Scientist: A tryptophan on one target helix touches both helices of this 67-residue minibinder. The target is a bacterial HNH nuclease domain-containing protein, or possibly one domain of it.

Target sequence: MTRIFLRDGFIDRYRGTKLVFPPALRLLSHYLPAEFPYHKNGKMSEGHMAYWELFPTIDHIVPVARGGSDSEDNYVCCSMLTNSIKSNWILEQLQWHLLPEGDLTQWDGMMNWFLRQVNADPAVLENNYIKRWYAAAARTYI

Starting binder: QSQADEEALARLFVMIAQARKNRGRPLSPRSWRRKVRAFARAFGFDEESFERLADEYQREADEASRQ

Computed backbone of the complex, before any changes:
């Protein structure tokens, strides 16, 4: 999962918008629980509607239900919102085009900030969600 | 706190605000200011300078939306 986000440069490959490494948003809620509350299982108030546009998912370019392969050539990064809109449609039906991969030197999905913040405040690793994603970043980015 | 962290977090704040706007629920000017200052305080940045930086990024995002 993290490898595909990195390959695609943390952009929505259909809309070109920037996406955020998931634990960075969780870490923000950790430091600002009143302004950016976190709800387990995705029950989000106002501040977390941003999850639909900023949270990365893996999309099958051709859905498996439509005969698409379950391999990395058929995977791209997109937002939760874009993935929901695309559903089981193919690109031709939506008149969408696959955009080029992003450039991690220009936008890194907040990964470098996340890593610096965890290193400065390792107690946040007591949160298993943050810990799991930190381990994933260490395997694929560090 | 580094300058790189300040710039990244100001951009993240604006991305969150823009996402709300794209969903038809923009922050009011008062709420935007309150939240940006809370953001700055949480990470130890000067509130006024952080707000000016976020303002700049917000104007860029607004301009990009109009094309």
């Amino acid at each position: 999962m993290t490898r595909i986000f990195l390959r695609d440069g943390f952009i929505d490959r259909y809309r070109g918008t920037k996406l955020v490494f998931p634990p960075a948003l969780r870490l923000l809620s950790h430091y600002l629980p009143a302004e950016f509350p976190y709800h387990k299982n995705g029950k989000m108030s106002e501040g977390h509607m941003a999850y639909w546009e900023l949270f990365p998912t893996i999309d099958h370019i051709v859905p498996v239900a439509r005969g698409g392969s379950d391999s990395e050539d058929n995977y791209v990064c997109c937002s939760m919102l874009t993935n929901s809109i695309k559903s089981n449609w193919i690109l031709e039906q939506l008149q969408w085009h696959l955009l080029p991969e992003g450039d991690l030197t220009q936008w890194d999905g907040m990964m470098n900030w996340f890593l610096r913040q965890v290193n400065a405040d390792p107690a946040v690793l007591e949160n298993n969600y943050i810990k799991r994603w930190y381990a994933a970043a260490a395997r694929t980015y560090i | 706190q580094s300058q790189a962290d300040e710039e990244a977090l100001a951009r993240l704040f604006v991305m969150i605000a823009q996402a709300r706007k794209n969903r038809g629920r923009p922050l009011s000017p008062r709420s935007w200011r309150r939240k940006v200052r809370a953001f700055a305080r949480a990470f130890g940045f000067d509130e006024e300078s952080f707000e000016r930086l976020a303002d700049e990024y917000q104007r860029e995002a607004d301009e990009a939306s109009r094309q």

Colleague: The structures and binding effects we discuss are all computed, and none is measured. Each mutant is compared with the template, meaning the best design so far.

Scientist: On the binder's first helix, Asn22 hydrogen-bonds to target Glu53. Give me a call on Asn22 to Arg: keep, cut, or indifferent?

Colleague: Indifferent; predicted binding is flat, so the template stays. Arginine forms a salt bridge with Glu53 but also approaches target Arg15, so attraction and repulsion may cancel.

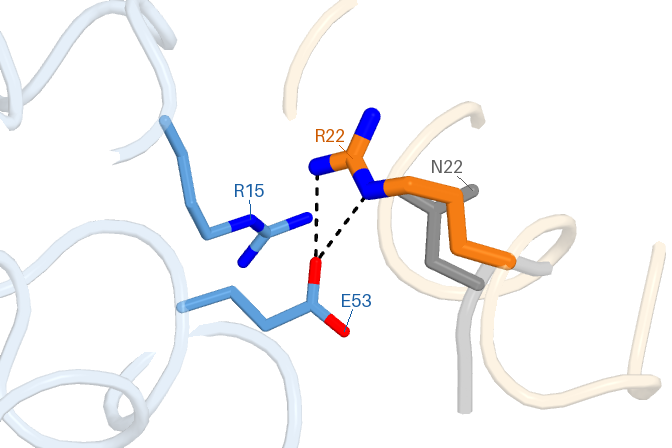
Asn22 to Arg, with the old side chain gray, the new one orange, and target Arg15 and Glu53 blue. Throughout, dashed lines are the polar contacts of just the one model drawn; the text follows the consensus of the predictions, so the two can differ.

Scientist: Binder Arg20, on the same helix, has no lasting target contact. Would Arg20 to Phe strengthen the grip?

Colleague: Yes, it strengthens predicted binding, and this mutant becomes the template. The ring rests against target Met49, while binder Asn22 loses its hydrogen bond to Glu53. The new nonpolar contact may outweigh that loss.

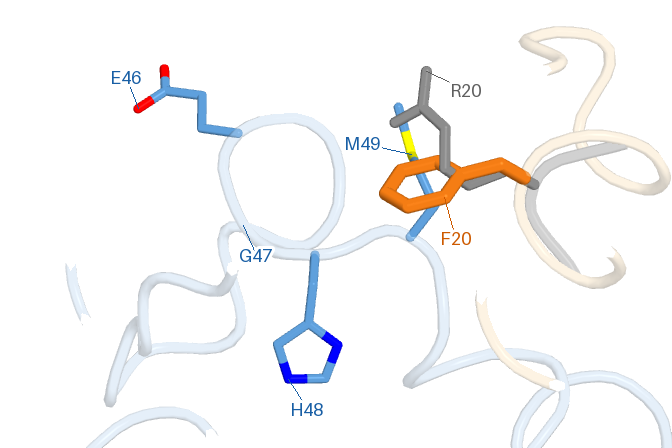
Arg20 to Phe beside target Glu46, Gly47, His48 and Met49.

Scientist: Next door, binder Ala19 sits against target Ala50 and Glu53. With Ala19 to Phe, would the complex be more or less stable?

Colleague: Far less stable in the prediction, so alanine stays. The ring adds target Met49 to those contacts, but binder Ile16 loses Ala50. A bulky group here probably disturbs how the helix sits.

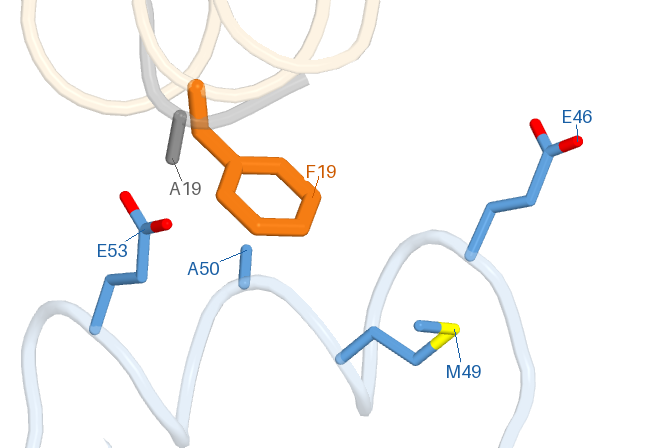
Ala19 to Phe with target Met49, Ala50 and Glu53.

Scientist: Earlier in that helix, Asp5 touches target Trp113 and forms a salt bridge with Arg116, while binder Ala8 meets target Met110. True or false: Asp5 to Tyr plus Ala8 to Arg strengthens binding.

Colleague: False; predicted binding gets much weaker, and neither is kept. Tyr5 lies against Trp113 and hydrogen-bonds to target Asn112 and Arg116, and Arg8 pairs with target Asp108. However, the original salt bridge goes, and binder Ile16 and Phe20 lose target Ala50 and Met49, respectively. Those losses may dominate, though neither replacement can be blamed alone.

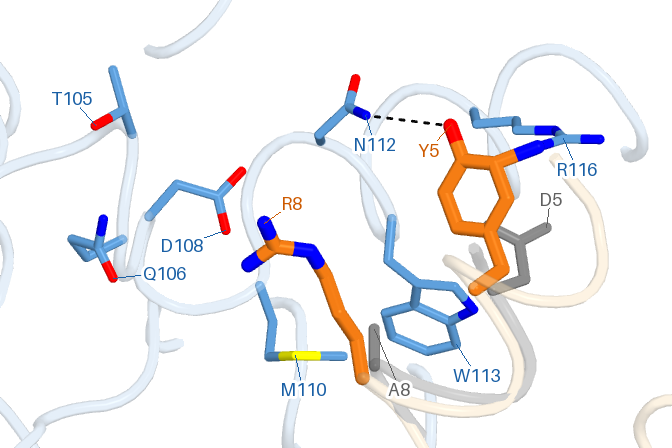
Asp5 to Tyr and Ala8 to Arg with target Asp108, Met110, Asn112, Trp113 and Arg116.

Scientist: On the binder's second helix, Phe43 nestles among target Leu28, Tyr31 and Trp113. Phe43 to His: good idea or bad idea for binding?

Colleague: Bad idea; predicted binding drops sharply, so phenylalanine stays. Histidine only grazes target Tyr31, Trp113 and Gln117. Its smaller, more polar ring probably fills this hydrophobic patch poorly.

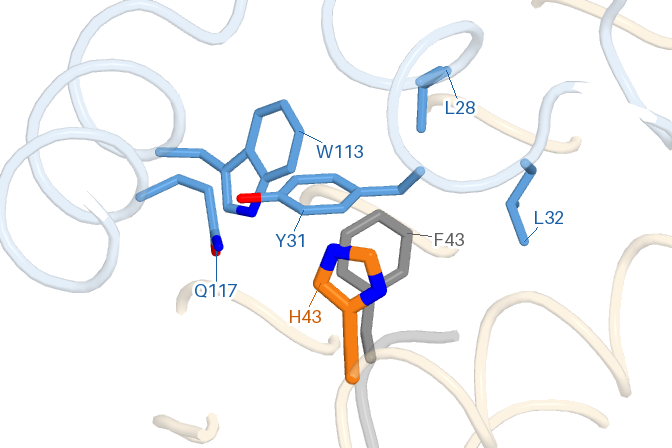
Phe43 to His among target Leu28, Tyr31, Trp113 and Gln117.

Scientist: Arg25, in the binder's loop, leans on target Met49. Could you assess whether Arg25 to Lys makes a better or a worse binder?

Colleague: Neither; it is predicted to stay comparable, and the template stands. Lysine keeps the charge but only brushes Met49, which suggests that this loop contact contributes little.

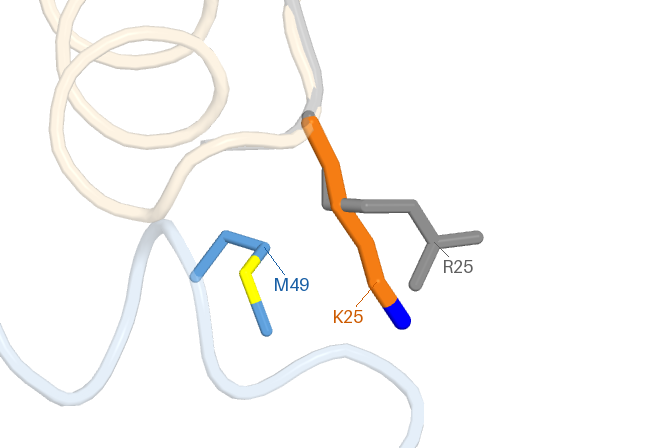
Arg25 to Lys near target Met49.

Scientist: Binder Ala19 still meets target Ala50 and Glu53, and Arg23, a helical turn along, touches target Met49. Your call on Ala19 to Tyr with Arg23 to Met: keep, cut, or indifferent?

Colleague: Cut; computed binding worsens. Tyrosine keeps alanine's partners and hydrogen-bonds to the Met49 backbone, but Met23 makes no stable contact and binder Phe20 leaves Met49. Crowding at position 19 would fit both aromatic replacements, although losing Arg23 may also matter.

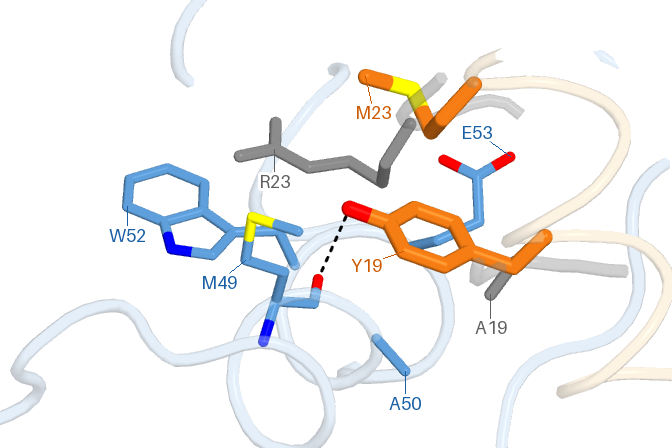
Ala19 to Tyr and Arg23 to Met with target Met49, Ala50, Trp52 and Glu53.

Scientist: Arg34, on the binder's second helix, has no regular partner on the target. Would Arg34 to Lys strengthen the grip?

Colleague: No, modelled binding stays roughly where it was, and the template is unchanged. Lysine finds no partner either, and it presumably suits the helix much as arginine does.

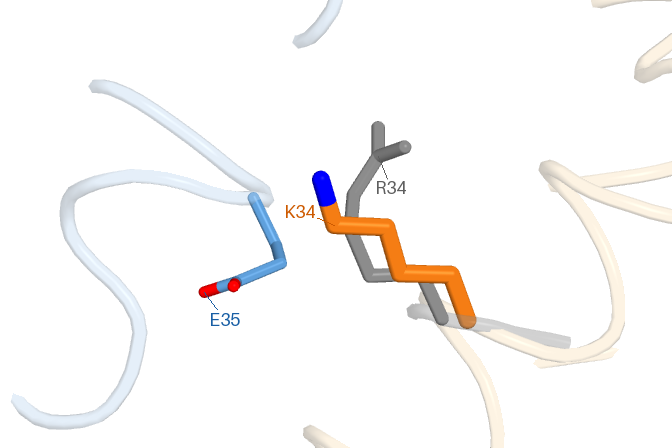
Arg34 to Lys with target Glu35.

Scientist: If Arg34 to Pro went into that same uncontacted position, would the complex be more or less stable?

Colleague: Less stable, by prediction, so it is dropped. Proline also stays clear of the target, and the binder even gains contacts elsewhere, so contacts don't explain the result. Proline lacks the backbone amide hydrogen and probably disrupts the helix.

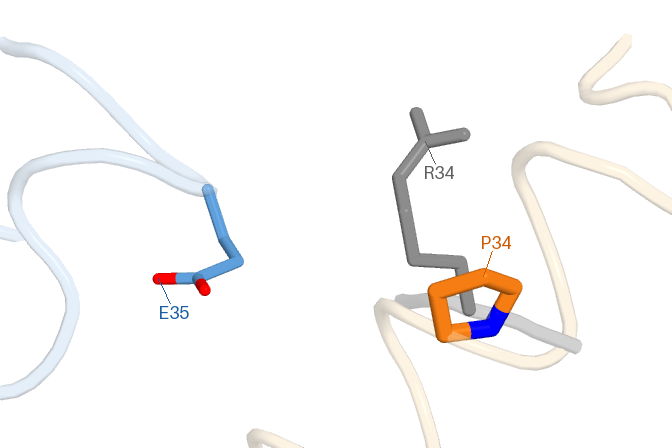
Arg34 to Pro with target Glu35.

Scientist: In the binder's first helix, Leu12 touches target Met110, and Asn22 now only skims target Glu53. True or false: Leu12 to Trp plus Asn22 to His strengthens binding.

Colleague: False; predicted binding gets weaker, and both are discarded. Yet tryptophan reaches target Val20, Ala24, Leu25, Leu28, Met110 and Trp113, and histidine hydrogen-bonds to Glu53. Binder Ala19 loses target Ala50, so the big ring may shift the helix, but the two effects can't be separated.

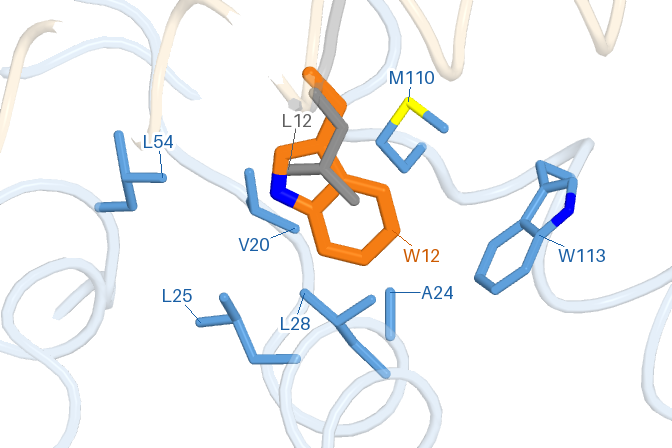
Leu12 to Trp among target Val20, Ala24, Leu25, Leu28, Met110 and Trp113.

Scientist: Binder Met15, on the first helix, contacts target Lys18, Leu54 and Trp107. Phe39, on the second, contacts target Leu28 and Leu32. Met15 to Val with Phe39 to Met: good idea or bad idea?

Colleague: Good idea; predicted affinity rises, and this becomes the template. Valine keeps Lys18 and Trp107, while methionine keeps Leu28 and Leu32 and adds target Phe36. Binder Ile16, Ala19 and Phe20 trade earlier contacts for target Leu25, Leu54 and Gly47, respectively. A shorter side chain and a more flexible one may let the helices settle better, but the credit belongs to the pair.

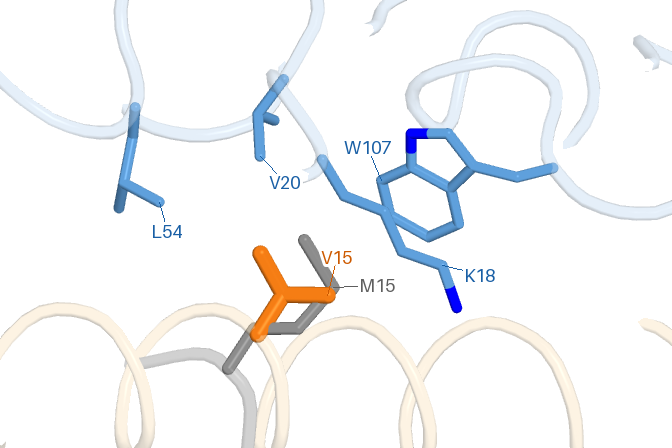
Met15 to Val with target Lys18, Val20, Leu54 and Trp107.

Scientist: Ala4, early in the binder's first helix, just reaches target Arg116. Does Ala4 to Gly make a better or a worse binder?

Colleague: Neither; it stays comparable in the prediction, so alanine remains. Glycine has the same faint contact, suggesting that the methyl group adds little.

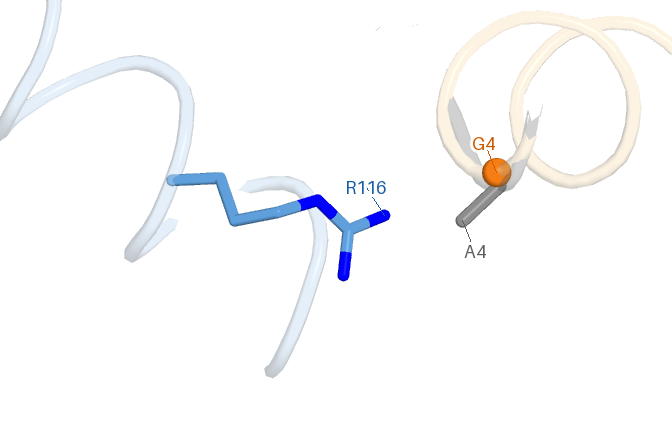
Ala4 to Gly near target Arg116.

Scientist: Binder Arg11, on the first helix, lies near the similarly charged target Lys18. Ala42, on the second, touches target Leu32. Arg11 to Gln with Ala42 to Phe: keep, cut, or indifferent?

Colleague: Indifferent; computed binding is flat, and neither carries forward. Glutamine removes the charge conflict and meets target Trp107, while phenylalanine adds target Tyr31. Binder Arg23 loses target Ala50, which might offset these gains.

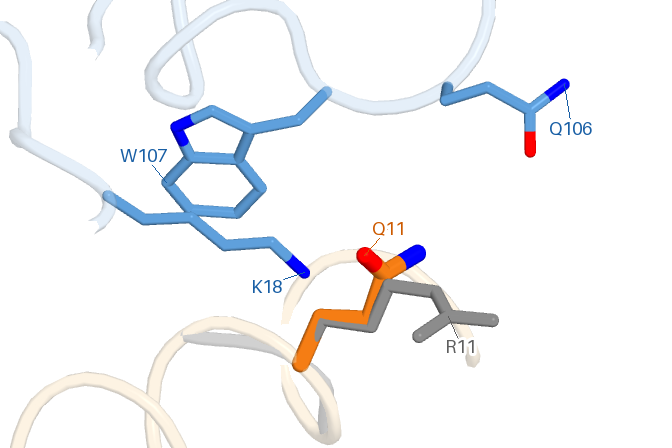
Arg11 to Gln with target Lys18, Gln106 and Trp107.

Scientist: Ala38, on the binder's second helix, rests on target Glu35. Would Ala38 to Val tighten the grip?

Colleague: No, expected binding stays about level, so the template holds. Valine keeps that contact, and binder Arg34 and Lys35 gain salt bridges to Glu35. Such bridges may be worth little where water competes for the charges.

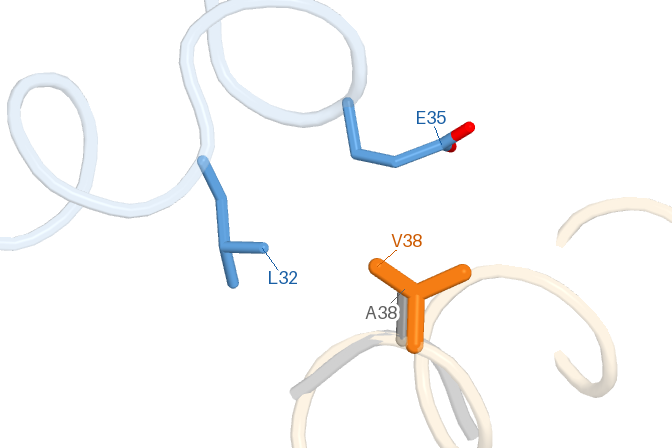
Ala38 to Val beside target Leu32 and Glu35.

Scientist: Binder Phe20 now lies against target Gly47 and Ala50, and binder Asn22 against target Glu53. With Phe20 to Arg and Asn22 to Arg, is the complex more or less stable?

Colleague: About equally stable, as modelled, so neither is adopted. Arg20 now reaches target Met49. Arg22 forms a salt bridge with Glu53 and touches target Thr17, again close to Arg15. These contacts may make up for the missing ring, so phenylalanine's earlier advantage seems to depend on its surroundings.

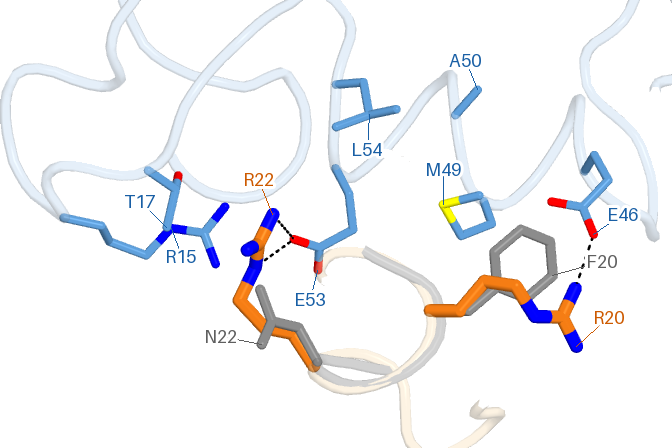
Phe20 to Arg and Asn22 to Arg with target Arg15, Thr17, Met49 and Glu53.

Scientist: At the binder's tip, Gln1 hydrogen-bonds to target Gln117, while binder Arg23 lies along target Met49, Ala50 and Leu81. True or false: Gln1 to Leu plus Arg23 to Lys strengthens binding.

Colleague: False; predicted binding weakens, and the template stays. Leucine can't make that side-chain hydrogen bond and scarcely reaches Gln117, while the shorter lysine retains only Met49. Either loss could be responsible.

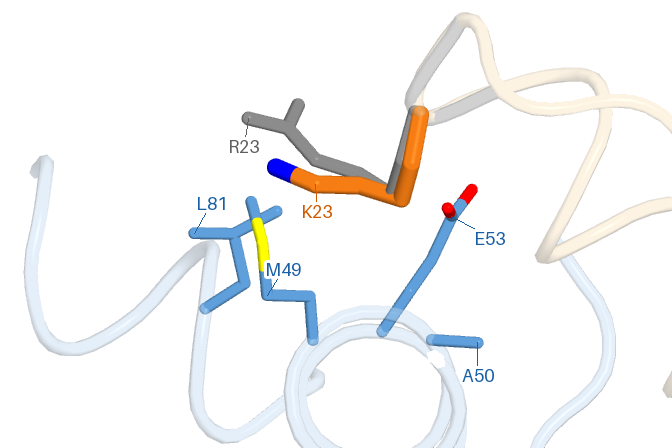
Arg23 to Lys with target Met49, Ala50, Glu53 and Leu81.

Scientist: Binder Arg34 now brushes target Glu35. Arg34 to Leu: good idea or bad idea?

Colleague: Neither, really. Predicted binding holds steady, and arginine stays. Leucine has no lasting contact, and binder Lys35 stops resting against Glu35. Given the lysine and proline results, this position probably needs helix compatibility more than charge.

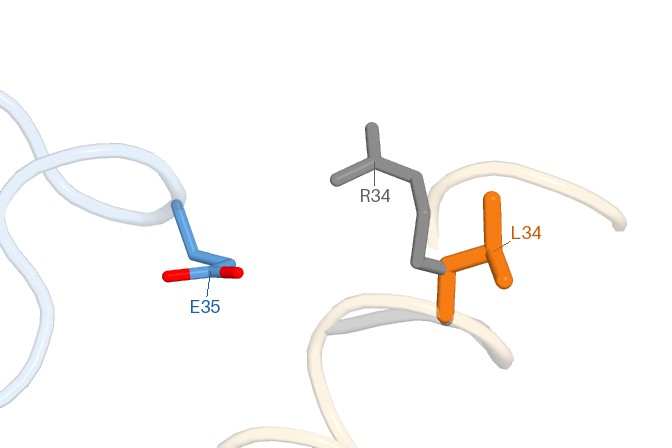
Arg34 to Leu with target Glu35.

Scientist: Which design comes out best overall?

Colleague: The one carrying Arg20 to Phe, Met15 to Val and Phe39 to Met. It is predicted to bind far better than the start, and its interface is modelled with confidence.

Its sequence is: QSQADEEALARLFVVIAQAFKNRGRPLSPRSWRRKVRAMARAFGFDEESFERLADEYQREADEASRQ

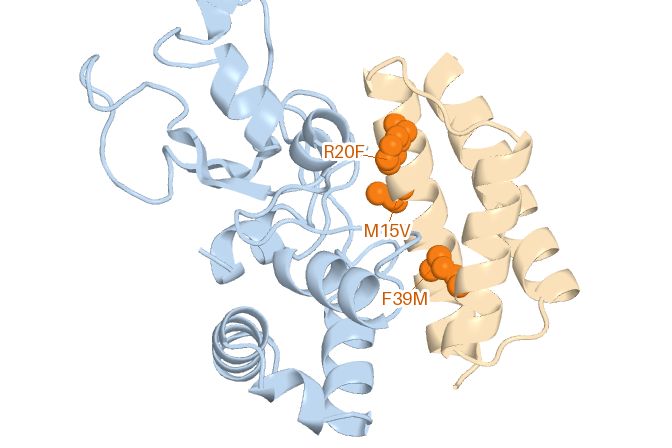
The whole final complex, with the target pale blue, the binder pale orange, and binder Val15, Phe20 and Met39 as orange spheres.

Scientist: So what does this target want from a binder?

Colleague: The predictions favor a closely fitted hydrophobic face. That means phenylalanine at binder position 43, against target Leu28, Tyr31 and Trp113, and a small alanine at 19, against target Ala50 and Leu54. They favor moderately sized nonpolar side chains elsewhere on that face: Leu12, and Val15 together with Met39. Phe20 helps, although arginine is comparable when paired with Arg22.

Around the edge, they favor keeping binder Asp5 by target Arg116, Gln1 by target Gln117, and the long Arg23 by target Met49, though that evidence comes from double mutants. Binder positions 4, 22, 25, 34 and 38 tolerate some change. The things to avoid are aromatic rings at 19, histidine at 43, proline in the second helix, and bulk added merely for extra contacts, which can come with weaker predicted binding.